Client: My target is the THUMP domain of ribosomal RNA large subunit methyltransferase K/L from Psychromonas ingrahamii: QGYKVCLWSRFASRVLLKLSEFKVLDSMDLYLGCSNIPWETHFDVDKTFSIDFSGTNDEIRNTQFGALKIKDAIVDRFRKHFDERPNVQKRDADIRFNGRLWKDKATIYLDL

The starting antibody Fv is: VH: QVQLVQSGAEVKKPGASVKVSCKASGYTFTSVLINWMRQAPGQGLEWMGWINPKRDKPTYADKFQGRVTFTLDTSISTAYMELSRLRSDDTAVYYCARLSYTILVFAYWGQGTLVTVSS VL: DVVMTQSPLSLPVTLGQPASISCRSSQSYNKDGTFPRLHWYLQKPGQSPQLLIYLASRRASGVPDRFSGSGSGTDFTLKISRVEAEDVGVYYCMQDFDKPYTFGQGTKLEIK

Computed backbone of the complex, before any changes:
């Protein structure tokens, strides 16, 4: 493996900043845990965002459904705090978030 | 500790105006909407609208549009509700309220301000 | 505007007995992926409203477990398994998914 291949592999690494982790048994737990994150300190409402979600458990069996719950929490926080709504953009979003569910724990990251 | 402390009771004549204050403490005043509600004697609660203190931007329920004004004094963390052209059916307890950050539901209420409009 | 209709409006109860209060909304809350934004408040005599139940079924902090909420769609119920003297007051359901936010008419619970 050449020097050039090694360098590109290292530069392709993601940098994730952990925002929160909390217990999740069902989708309402995921929504409420995410609602407590101060999303408005991470991006302005005029920016677009996206959610990548991985993992499942007995109650949240679909990763798209998990991503939807996080999106709902972000949107509801802006609505309830400021009467404003940020837009989701699946590709080339201004800011990207990642969620991971393992058994009964969700961890939420900002993708730097 | 979050607190919302309102001004005292008022007695007004029909046609007058009233201005109720709501002093907030225990949090960053500009971080969340301040809501206004009222409750006529023996009646239920009625949402009047809110003000976004970050943008100094009010939103009024249609019923009150044109008679109510929400304002702020951020230097003393205080919101104001002014209701003009008072009628006897404006007699009510007026509340300010804000949501809990963790559940996004109204959980902090002022103590209420009785406004009596008598002819 | 969403109309919230409570039943009964007057609820005399013997101490230690169960109580049940219904709330019906004029619009269904069953959008895909959303939770019912239906909440229950108690207003004790001479006091401001206090939150009891949020999102139809979750107890607010410090609320005893004799209080429970349930429901979906247009029909919601608050139950008190054993009424105590401190439960006297007026109970309101409230929706905050659409402006204007609206409350039910109230249910006055009294000890007979």
């Amino acid at each position: 493996q050449g020097y050039k291949v090694c360098l590109w592999s290292r530069f392709a690494s993601r940098v994730l900043l952990k925002l929160s982790e909390f217990k999740v048994l069902d989708s309402m737990d995921l929504y409420l845990g995410c609602s407590n994150i101060p999303w408005e300190t991470h991006f302005d409402v005029d920016k677009t965002f996206s959610i990548d979600f991985s993992g499942t458990n007995d109650e949240i069996r679909n990763t798209q459904f998990g991503a939807l719950k996080i999106k709902d929490a972000i949107v509801d926080r802006f609505r309830k705090h400021f009467d404003e709504r940020p837009n989701v953009q699946k590709r080339d979003a201004d800011i990207r978030f990642n969620g991971r569910l393992w058994k009964d724990k969700a961890t939420i990251y900002l993708d730097l | 500790q979050v607190q919302l402390v309102q001004s005292g009771a008022e007695v007004k004549k029909p046609g007058a105006s009233v201005k109720v204050s709501c002093k907030a403490s225990g949090y960053t005043f500009t971080s969340v909407l301040i809501n206004w509600m009222r409750q006529a004697p023996g009646q239920g609660l009625e949402w009047m609208g809110w003000i976004n203190p970050k943008r100094d931007k009010p939103t009024y329920a249609d019923k009150f549009q044109g008679r109510v004004t929400f304002t702020l004094d951020t230097s003393i963390s205080t919101a104001y509700m002014e209701l003009s052209r008072l009628r006897s059916d404006d007699t009510a307890v007026y509340y300010c309220a804000r949501l809990s950050y963790t559940i996004l539901v109204f959980a902090y209420w002022g103590q209420g301000t009785l406004v009596t409009v008598s002819s | 505007d969403v109309v919230m209709t409570q039943s009964p409006l007057s609820l005399p109860v013997t101490l230690g007995q169960p109580a049940s209060i219904s709330c019906r909304s004029s619009q269904s809350y069953n959008k895909d992926g959303t939770f019912p934004r239906l909440h229950w408040y108690l207003q004790k005599p001479g006091q401001s409203p206090q939150l009891l139940i949020y999102l139809a079924s979750r107890r607010a902090s410090g609320v005893p477990d004799r209080f429970s909420g349930s429901g979906s769609g247009t029909d919601f119920t608050l139950k008190i398994s054993r009424v105590e003297a401190e439960d006297v007051g007026v109970y309101y359901c409230m929706q905050d998914f659409d402006k204007p936010y609206t409350f039910g008419q109230g249910t006055k619970l009294e000890i007979k």

How does it sit?

Consultant: The heavy chain covers the target from Lys80 to Glu84, where a helix runs into a loop. The light chain lies against helical Met28, Tyr31 and Leu32. All structures and binding effects here come from computer models, not measurements. Numbering is sequential along each chain, and residues without a chain label are the target's.

Client: What does valine in place of light-chain Phe35 do?

Consultant: Predicted binding is about the same, so the start remains the running best. Valine loses Ser27 and Lys69 but still rests against Met28 and Tyr31, which may suffice.

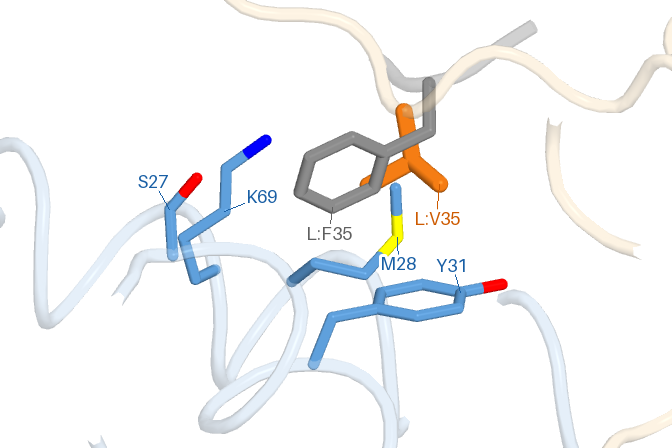
Valine in place of light-chain Phe35 near Ser27, Met28, Tyr31 and Lys69, with the old side chain gray, the new orange and target residues blue. Only one of the repeated predictions is pictured each time, with dashes for its possible hydrogen bonds; only those that persist from model to model count as bonds in the text.

Client: And alanine in place of heavy-chain Val32, lysine in place of heavy-chain Arg55 and valine in place of heavy-chain Leu99?

Consultant: This variant is predicted to bind better and becomes the running best. Alanine only grazes His81, lysine preserves the Glu84 salt bridge, and valine keeps His81 while leaving Lys80. Heavy-chain Tyr101 gains a hydrogen bond to Arg77. Smaller side chains may let the loops settle, but no single substitution can take credit.

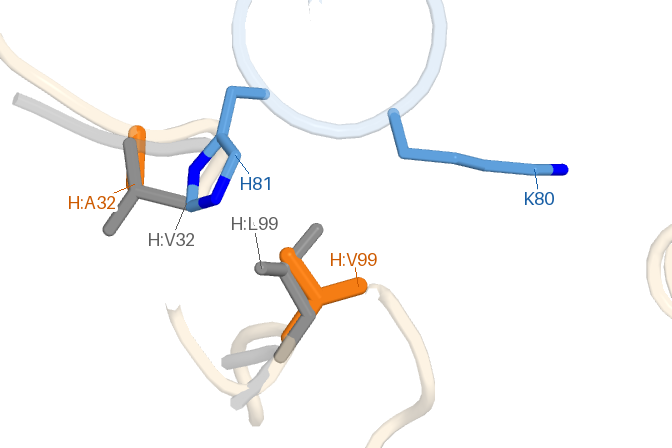
Valine in place of heavy-chain Leu99 and alanine in place of heavy-chain Val32, near Lys80 and His81.

Client: What about lysine in place of light-chain Arg37?

Consultant: It is predicted to bind similarly and is not kept. Lysine retains the Tyr31 hydrogen bond, pairs with Asp76 and avoids positively charged Lys80. Light-chain Tyr101 loses its hydrogen bond to Lys80, perhaps offsetting that.

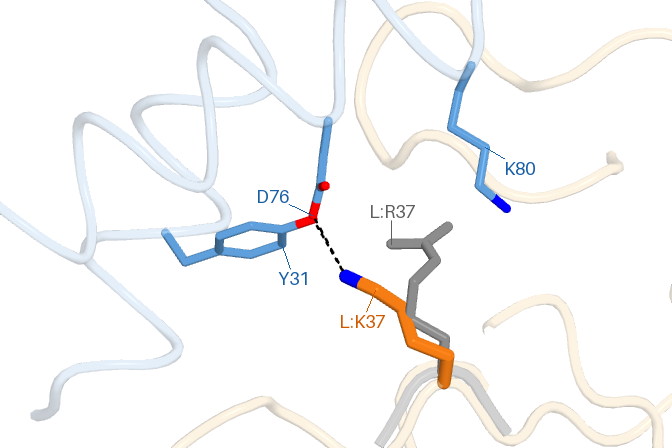
Lysine in place of light-chain Arg37, near Tyr31, Asp76 and Lys80.

Client: Glutamate in place of both heavy-chain Thr102 and light-chain Phe35, with tryptophan in place of light-chain Ser57?

Consultant: These are predicted to diminish binding greatly. The heavy-chain glutamate loosens contact with Asn36, although the other pairs with Lys69 and tryptophan meets Met28. Placing charge against hydrophobic Met28 and Tyr31 may cost more than a salt bridge repays.

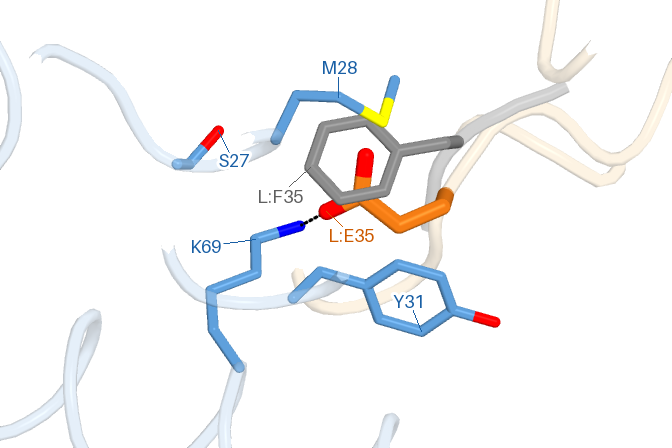
Glutamate in place of light-chain Phe35, near Met28, Tyr31 and Lys69.

Client: How does tyrosine in place of heavy-chain Ser100 fare?

Consultant: It is predicted to bind worse. Serine skims His81, whereas tyrosine finds no lasting contact. Its bulk may shift the loop, since neighboring heavy-chain Tyr101 loses a hydrogen bond to Arg77.

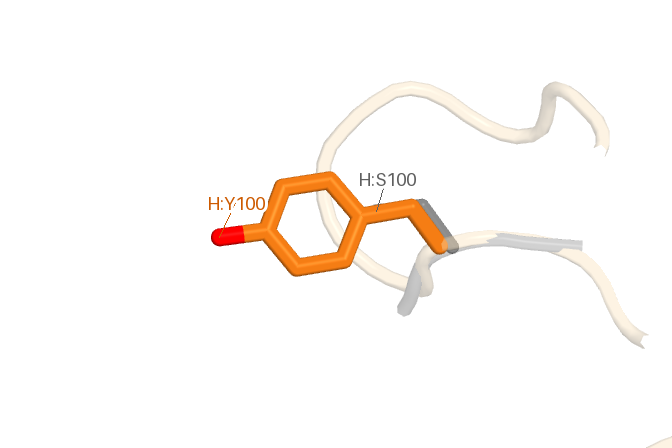
Tyrosine in place of heavy-chain Ser100, with no target residue close enough to draw.

Client: And valine back in place of heavy-chain Ala32?

Consultant: That is predicted to boost binding slightly, giving a new running best. Valine's branched side chain restores packing against His81, suggesting that the earlier gain came from one or both accompanying substitutions.

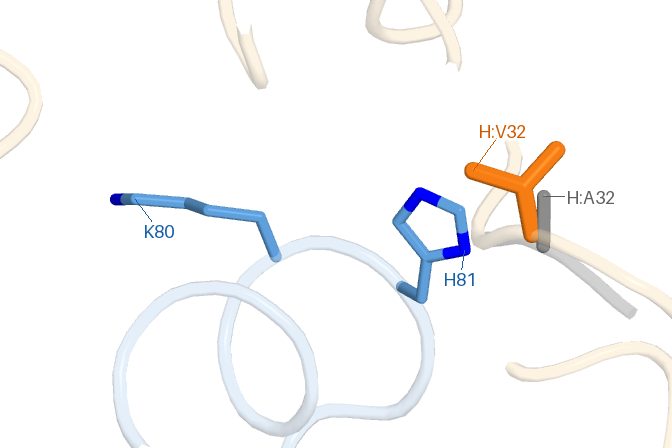
Valine in place of heavy-chain Ala32, near Lys80 and His81.

Client: Glycine in place of heavy-chain Ser100, tyrosine in place of light-chain Phe35 and serine in place of light-chain Pro100?

Consultant: The variant is predicted to bind more weakly. Tyrosine adds hydrogen bonds to Ser27 and Met28, while the other positions still contribute little contact. Heavy-chain Tyr101 loses packing against Arg77 and His81, possibly because glycine loosens its loop.

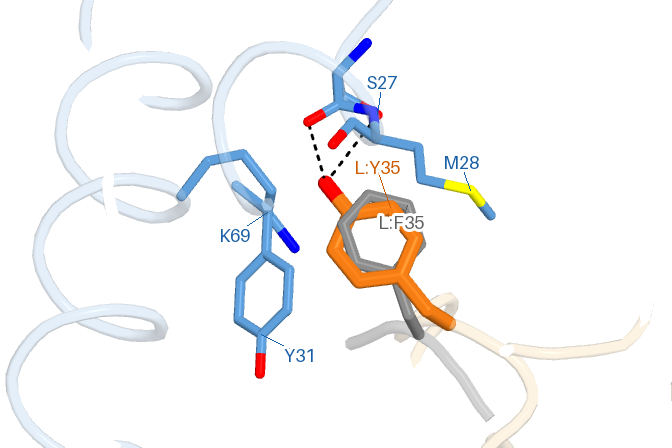
Tyrosine in place of light-chain Phe35, near Ser27, Met28, Tyr31 and Lys69.

Client: What of glutamine in place of both heavy-chain Tyr101 and heavy-chain Leu104, with glutamate in place of light-chain Thr34?

Consultant: Predicted binding hardly moves, and the running best stands. The first glutamine keeps hydrogen bonding to Arg77, and the second trades some packing for hydrogen bonds to Ser35 and His81. Glutamate approaches negatively charged Asp72, so gains and penalties may cancel.

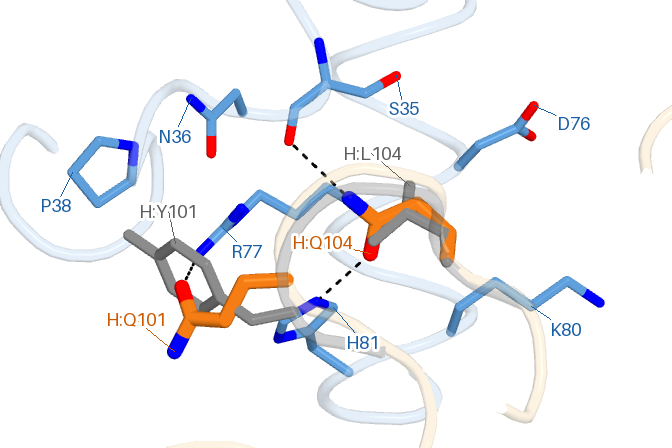
Glutamine in place of heavy-chain Leu104 and heavy-chain Tyr101, near Ser35, Arg77, Lys80 and His81.

Client: Arginine in place of heavy-chain Lys55, tyrosine in place of light-chain Asp32 and leucine in place of light-chain Arg58?

Consultant: Together they are predicted to diminish binding. The new arginine adds a salt bridge to Asp44, and tyrosine finds no partner. Leucine still touches Met28 and Leu32 but cannot pair with Asp26 and Asp29, a plausible cause.

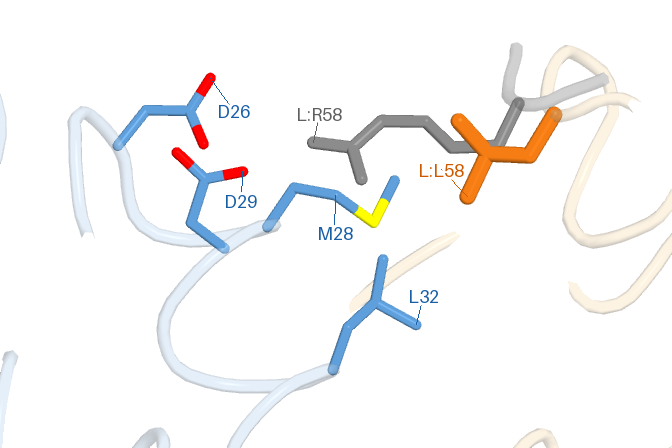
Leucine in place of light-chain Arg58, near Asp26, Met28, Asp29 and Leu32.

Client: What about asparagine in place of heavy-chain Thr102?

Consultant: Predicted binding is essentially unchanged, so it is not adopted here. Either small polar side chain fits against Asn36.

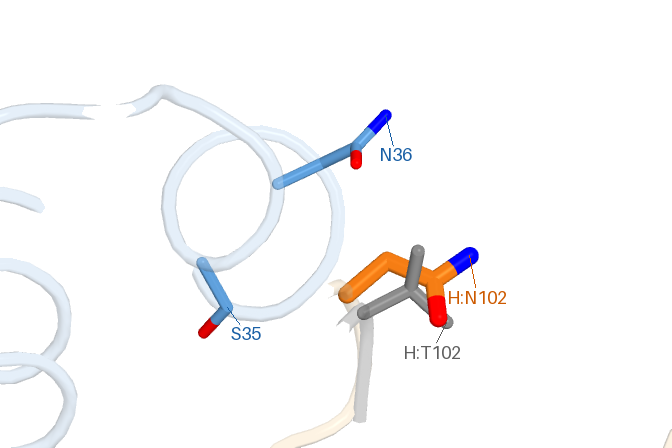
Asparagine in place of heavy-chain Thr102, near Ser35 and Asn36.

Client: Arginine in place of heavy-chain Lys54, valine in place of heavy-chain Ile103 and tyrosine in place of light-chain Phe35?

Consultant: This combination is predicted to bind worse. Arginine engages Phe82 and Glu84, valine brushes Leu32, and tyrosine adds a hydrogen bond to Lys69. However, heavy-chain Tyr101 lets go of Arg77, which may outweigh those gains.

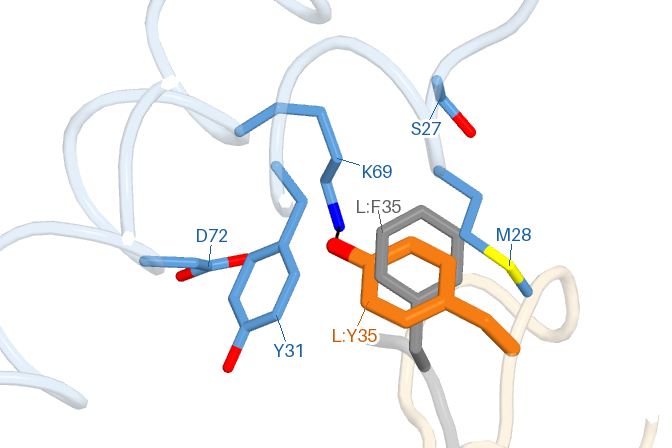
Tyrosine in place of light-chain Phe35, near Met28, Tyr31, Lys69 and Asp72.

Client: And isoleucine in place of heavy-chain Lys54?

Consultant: It is predicted to bind about equally and is left out. Isoleucine lies against Phe82, which lysine scarcely reaches, but reduced contact between heavy-chain Tyr101 and Arg77 may cancel the benefit.

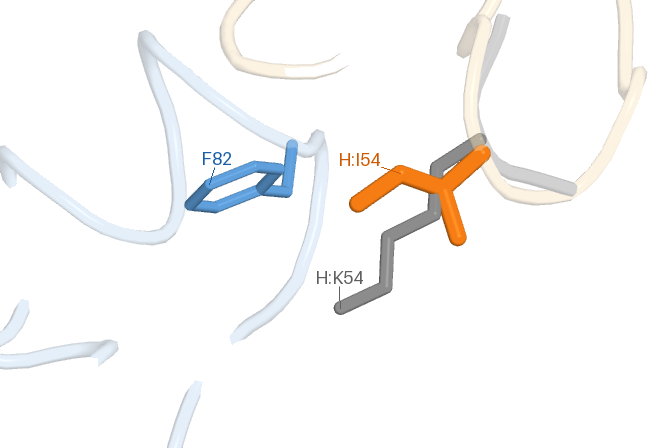
Isoleucine in place of heavy-chain Lys54, near Phe82.

Client: Aspartate in place of heavy-chain Tyr101, asparagine in place of heavy-chain Thr102 and lysine in place of light-chain Arg37?

Consultant: This variant is predicted to bind slightly more tightly and becomes the running best. Aspartate keeps His81 contact and the backbone hydrogen bond to Arg77, though not tyrosine's other Arg77 contacts. Asparagine stays against Asn36, and lysine holds Tyr31 and Asp76 while avoiding Lys80. Those two are neutral alone, so aspartate's charge near Arg77, or the combination, may be responsible.

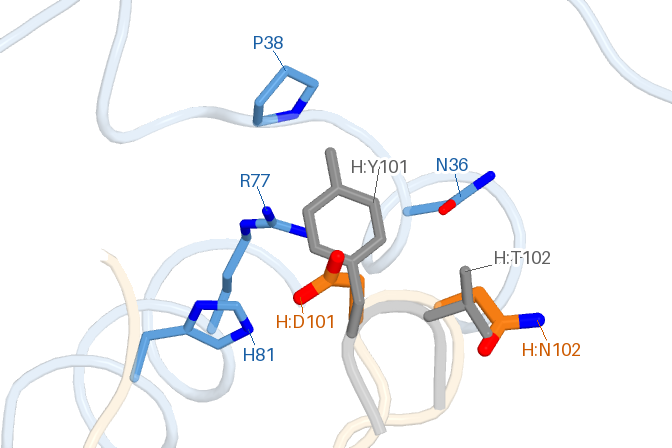
Aspartate in place of heavy-chain Tyr101 and asparagine in place of heavy-chain Thr102, near Asn36, Arg77 and His81.

Client: Leucine in place of both heavy-chain Phe106 and light-chain Tyr29, with serine in place of light-chain Thr34?

Consultant: No real change in binding is predicted, and none is kept. Neither leucine position engages the target before or after, and serine, like threonine, only skims Lys69.

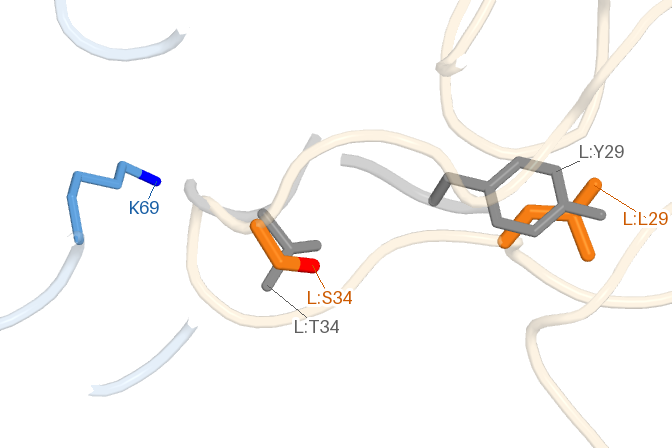
Serine in place of light-chain Thr34 and leucine in place of light-chain Tyr29, with Lys69.

Client: Those same light-chain substitutions, now with leucine in place of light-chain Phe97?

Consultant: Predicted binding again stays level, leaving the running best unchanged. Leucine grazes Arg79 as phenylalanine does, and the other two make no lasting contact.

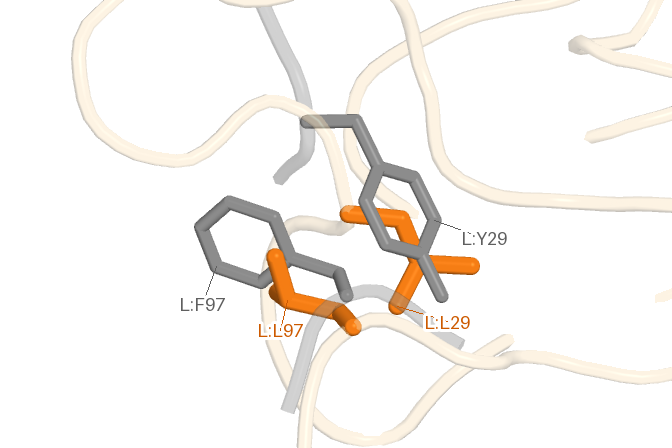
Leucine in place of light-chain Phe97 and light-chain Tyr29, with no target residue close enough to draw.

Client: Alanine in place of heavy-chain Leu33, arginine in place of heavy-chain Lys55 and proline in place of light-chain Lys31?

Consultant: The variant is predicted to bind comparably and is not carried forward. Alanine sheds packing from Lys80 to Asp83 but retains the backbone hydrogen bond with His81, which may matter more. Arginine maintains the Glu84 pairing, and proline, like the lysine it replaces, stays off the target.

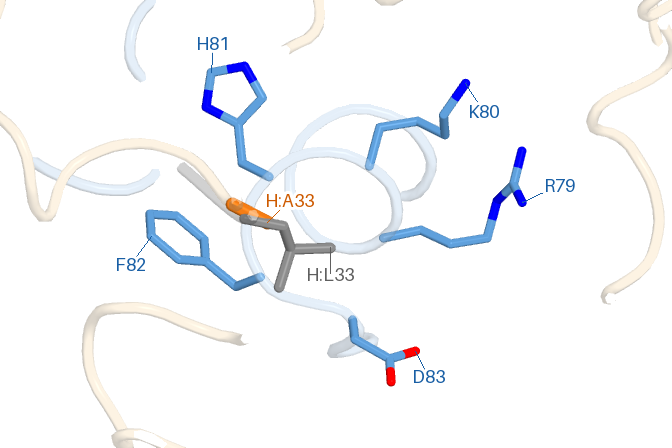
Alanine in place of heavy-chain Leu33, near Lys80, His81, Phe82 and Asp83.

Client: Tyrosine in place of heavy-chain Ser31, with leucine in place of both light-chain Phe35 and light-chain Arg58?

Consultant: This is predicted to bind far more weakly. Tyrosine gains hydrogen bonds to Glu40 and Arg77 but loses serine's backbone bond to His81. The leucines give up packing against Ser27 and Lys69 and the salt bridges to Asp26 and Asp29. Lost charge pairing is again a suspect, though never isolated.

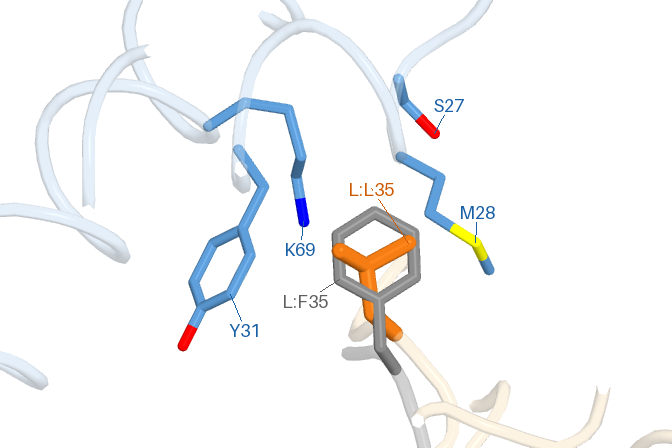
Leucine in place of light-chain Phe35, near Ser27, Met28, Tyr31 and Lys69.

Client: Which design is best overall?

Consultant: The running best, predicted to bind far better than the start. It carries heavy-chain Lys55, Val99, Asp101 and Asn102, plus light-chain Lys37: VH: QVQLVQSGAEVKKPGASVKVSCKASGYTFTSVLINWMRQAPGQGLEWMGWINPKKDKPTYADKFQGRVTFTLDTSISTAYMELSRLRSDDTAVYYCARVSDNILVFAYWGQGTLVTVSS VL: DVVMTQSPLSLPVTLGQPASISCRSSQSYNKDGTFPKLHWYLQKPGQSPQLLIYLASRRASGVPDRFSGSGSGTDFTLKISRVEAEDVGVYYCMQDFDKPYTFGQGTKLEIK

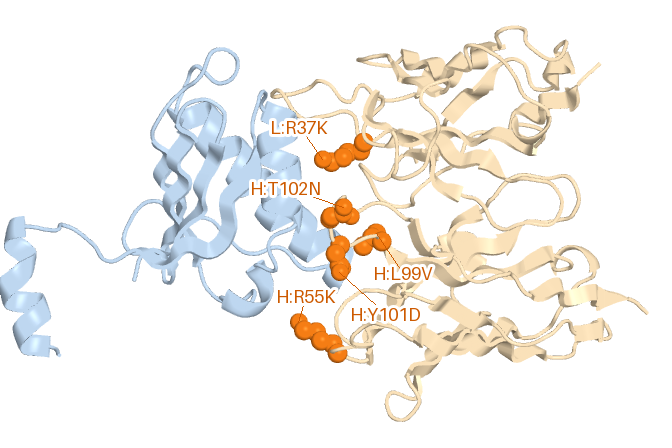
The final complex, with the target pale blue, the binder pale orange and side chains differing from the start as orange spheres.

Client: So what does this target want?

Consultant: The predictions favor backbone hydrogen bonds to His81 from heavy-chain positions 31 and 33, with valine rather than alanine between them. They favor keeping heavy-chain position 101 against Arg77, which needs no aromatic ring. Acidic patches suit positive partners: light-chain Arg58 for Asp26 and Asp29, light-chain Lys37 for Asp76, and heavy-chain Lys55 for Glu84. Met28 and Tyr31 suit a hydrophobic side chain at light-chain position 35, such as phenylalanine or valine.

The predictions discourage bulk at heavy-chain position 100. Less certainly, because these come only in combinations, they also discourage leucine at light-chain position 58 and glutamate, tyrosine or leucine at light-chain position 35.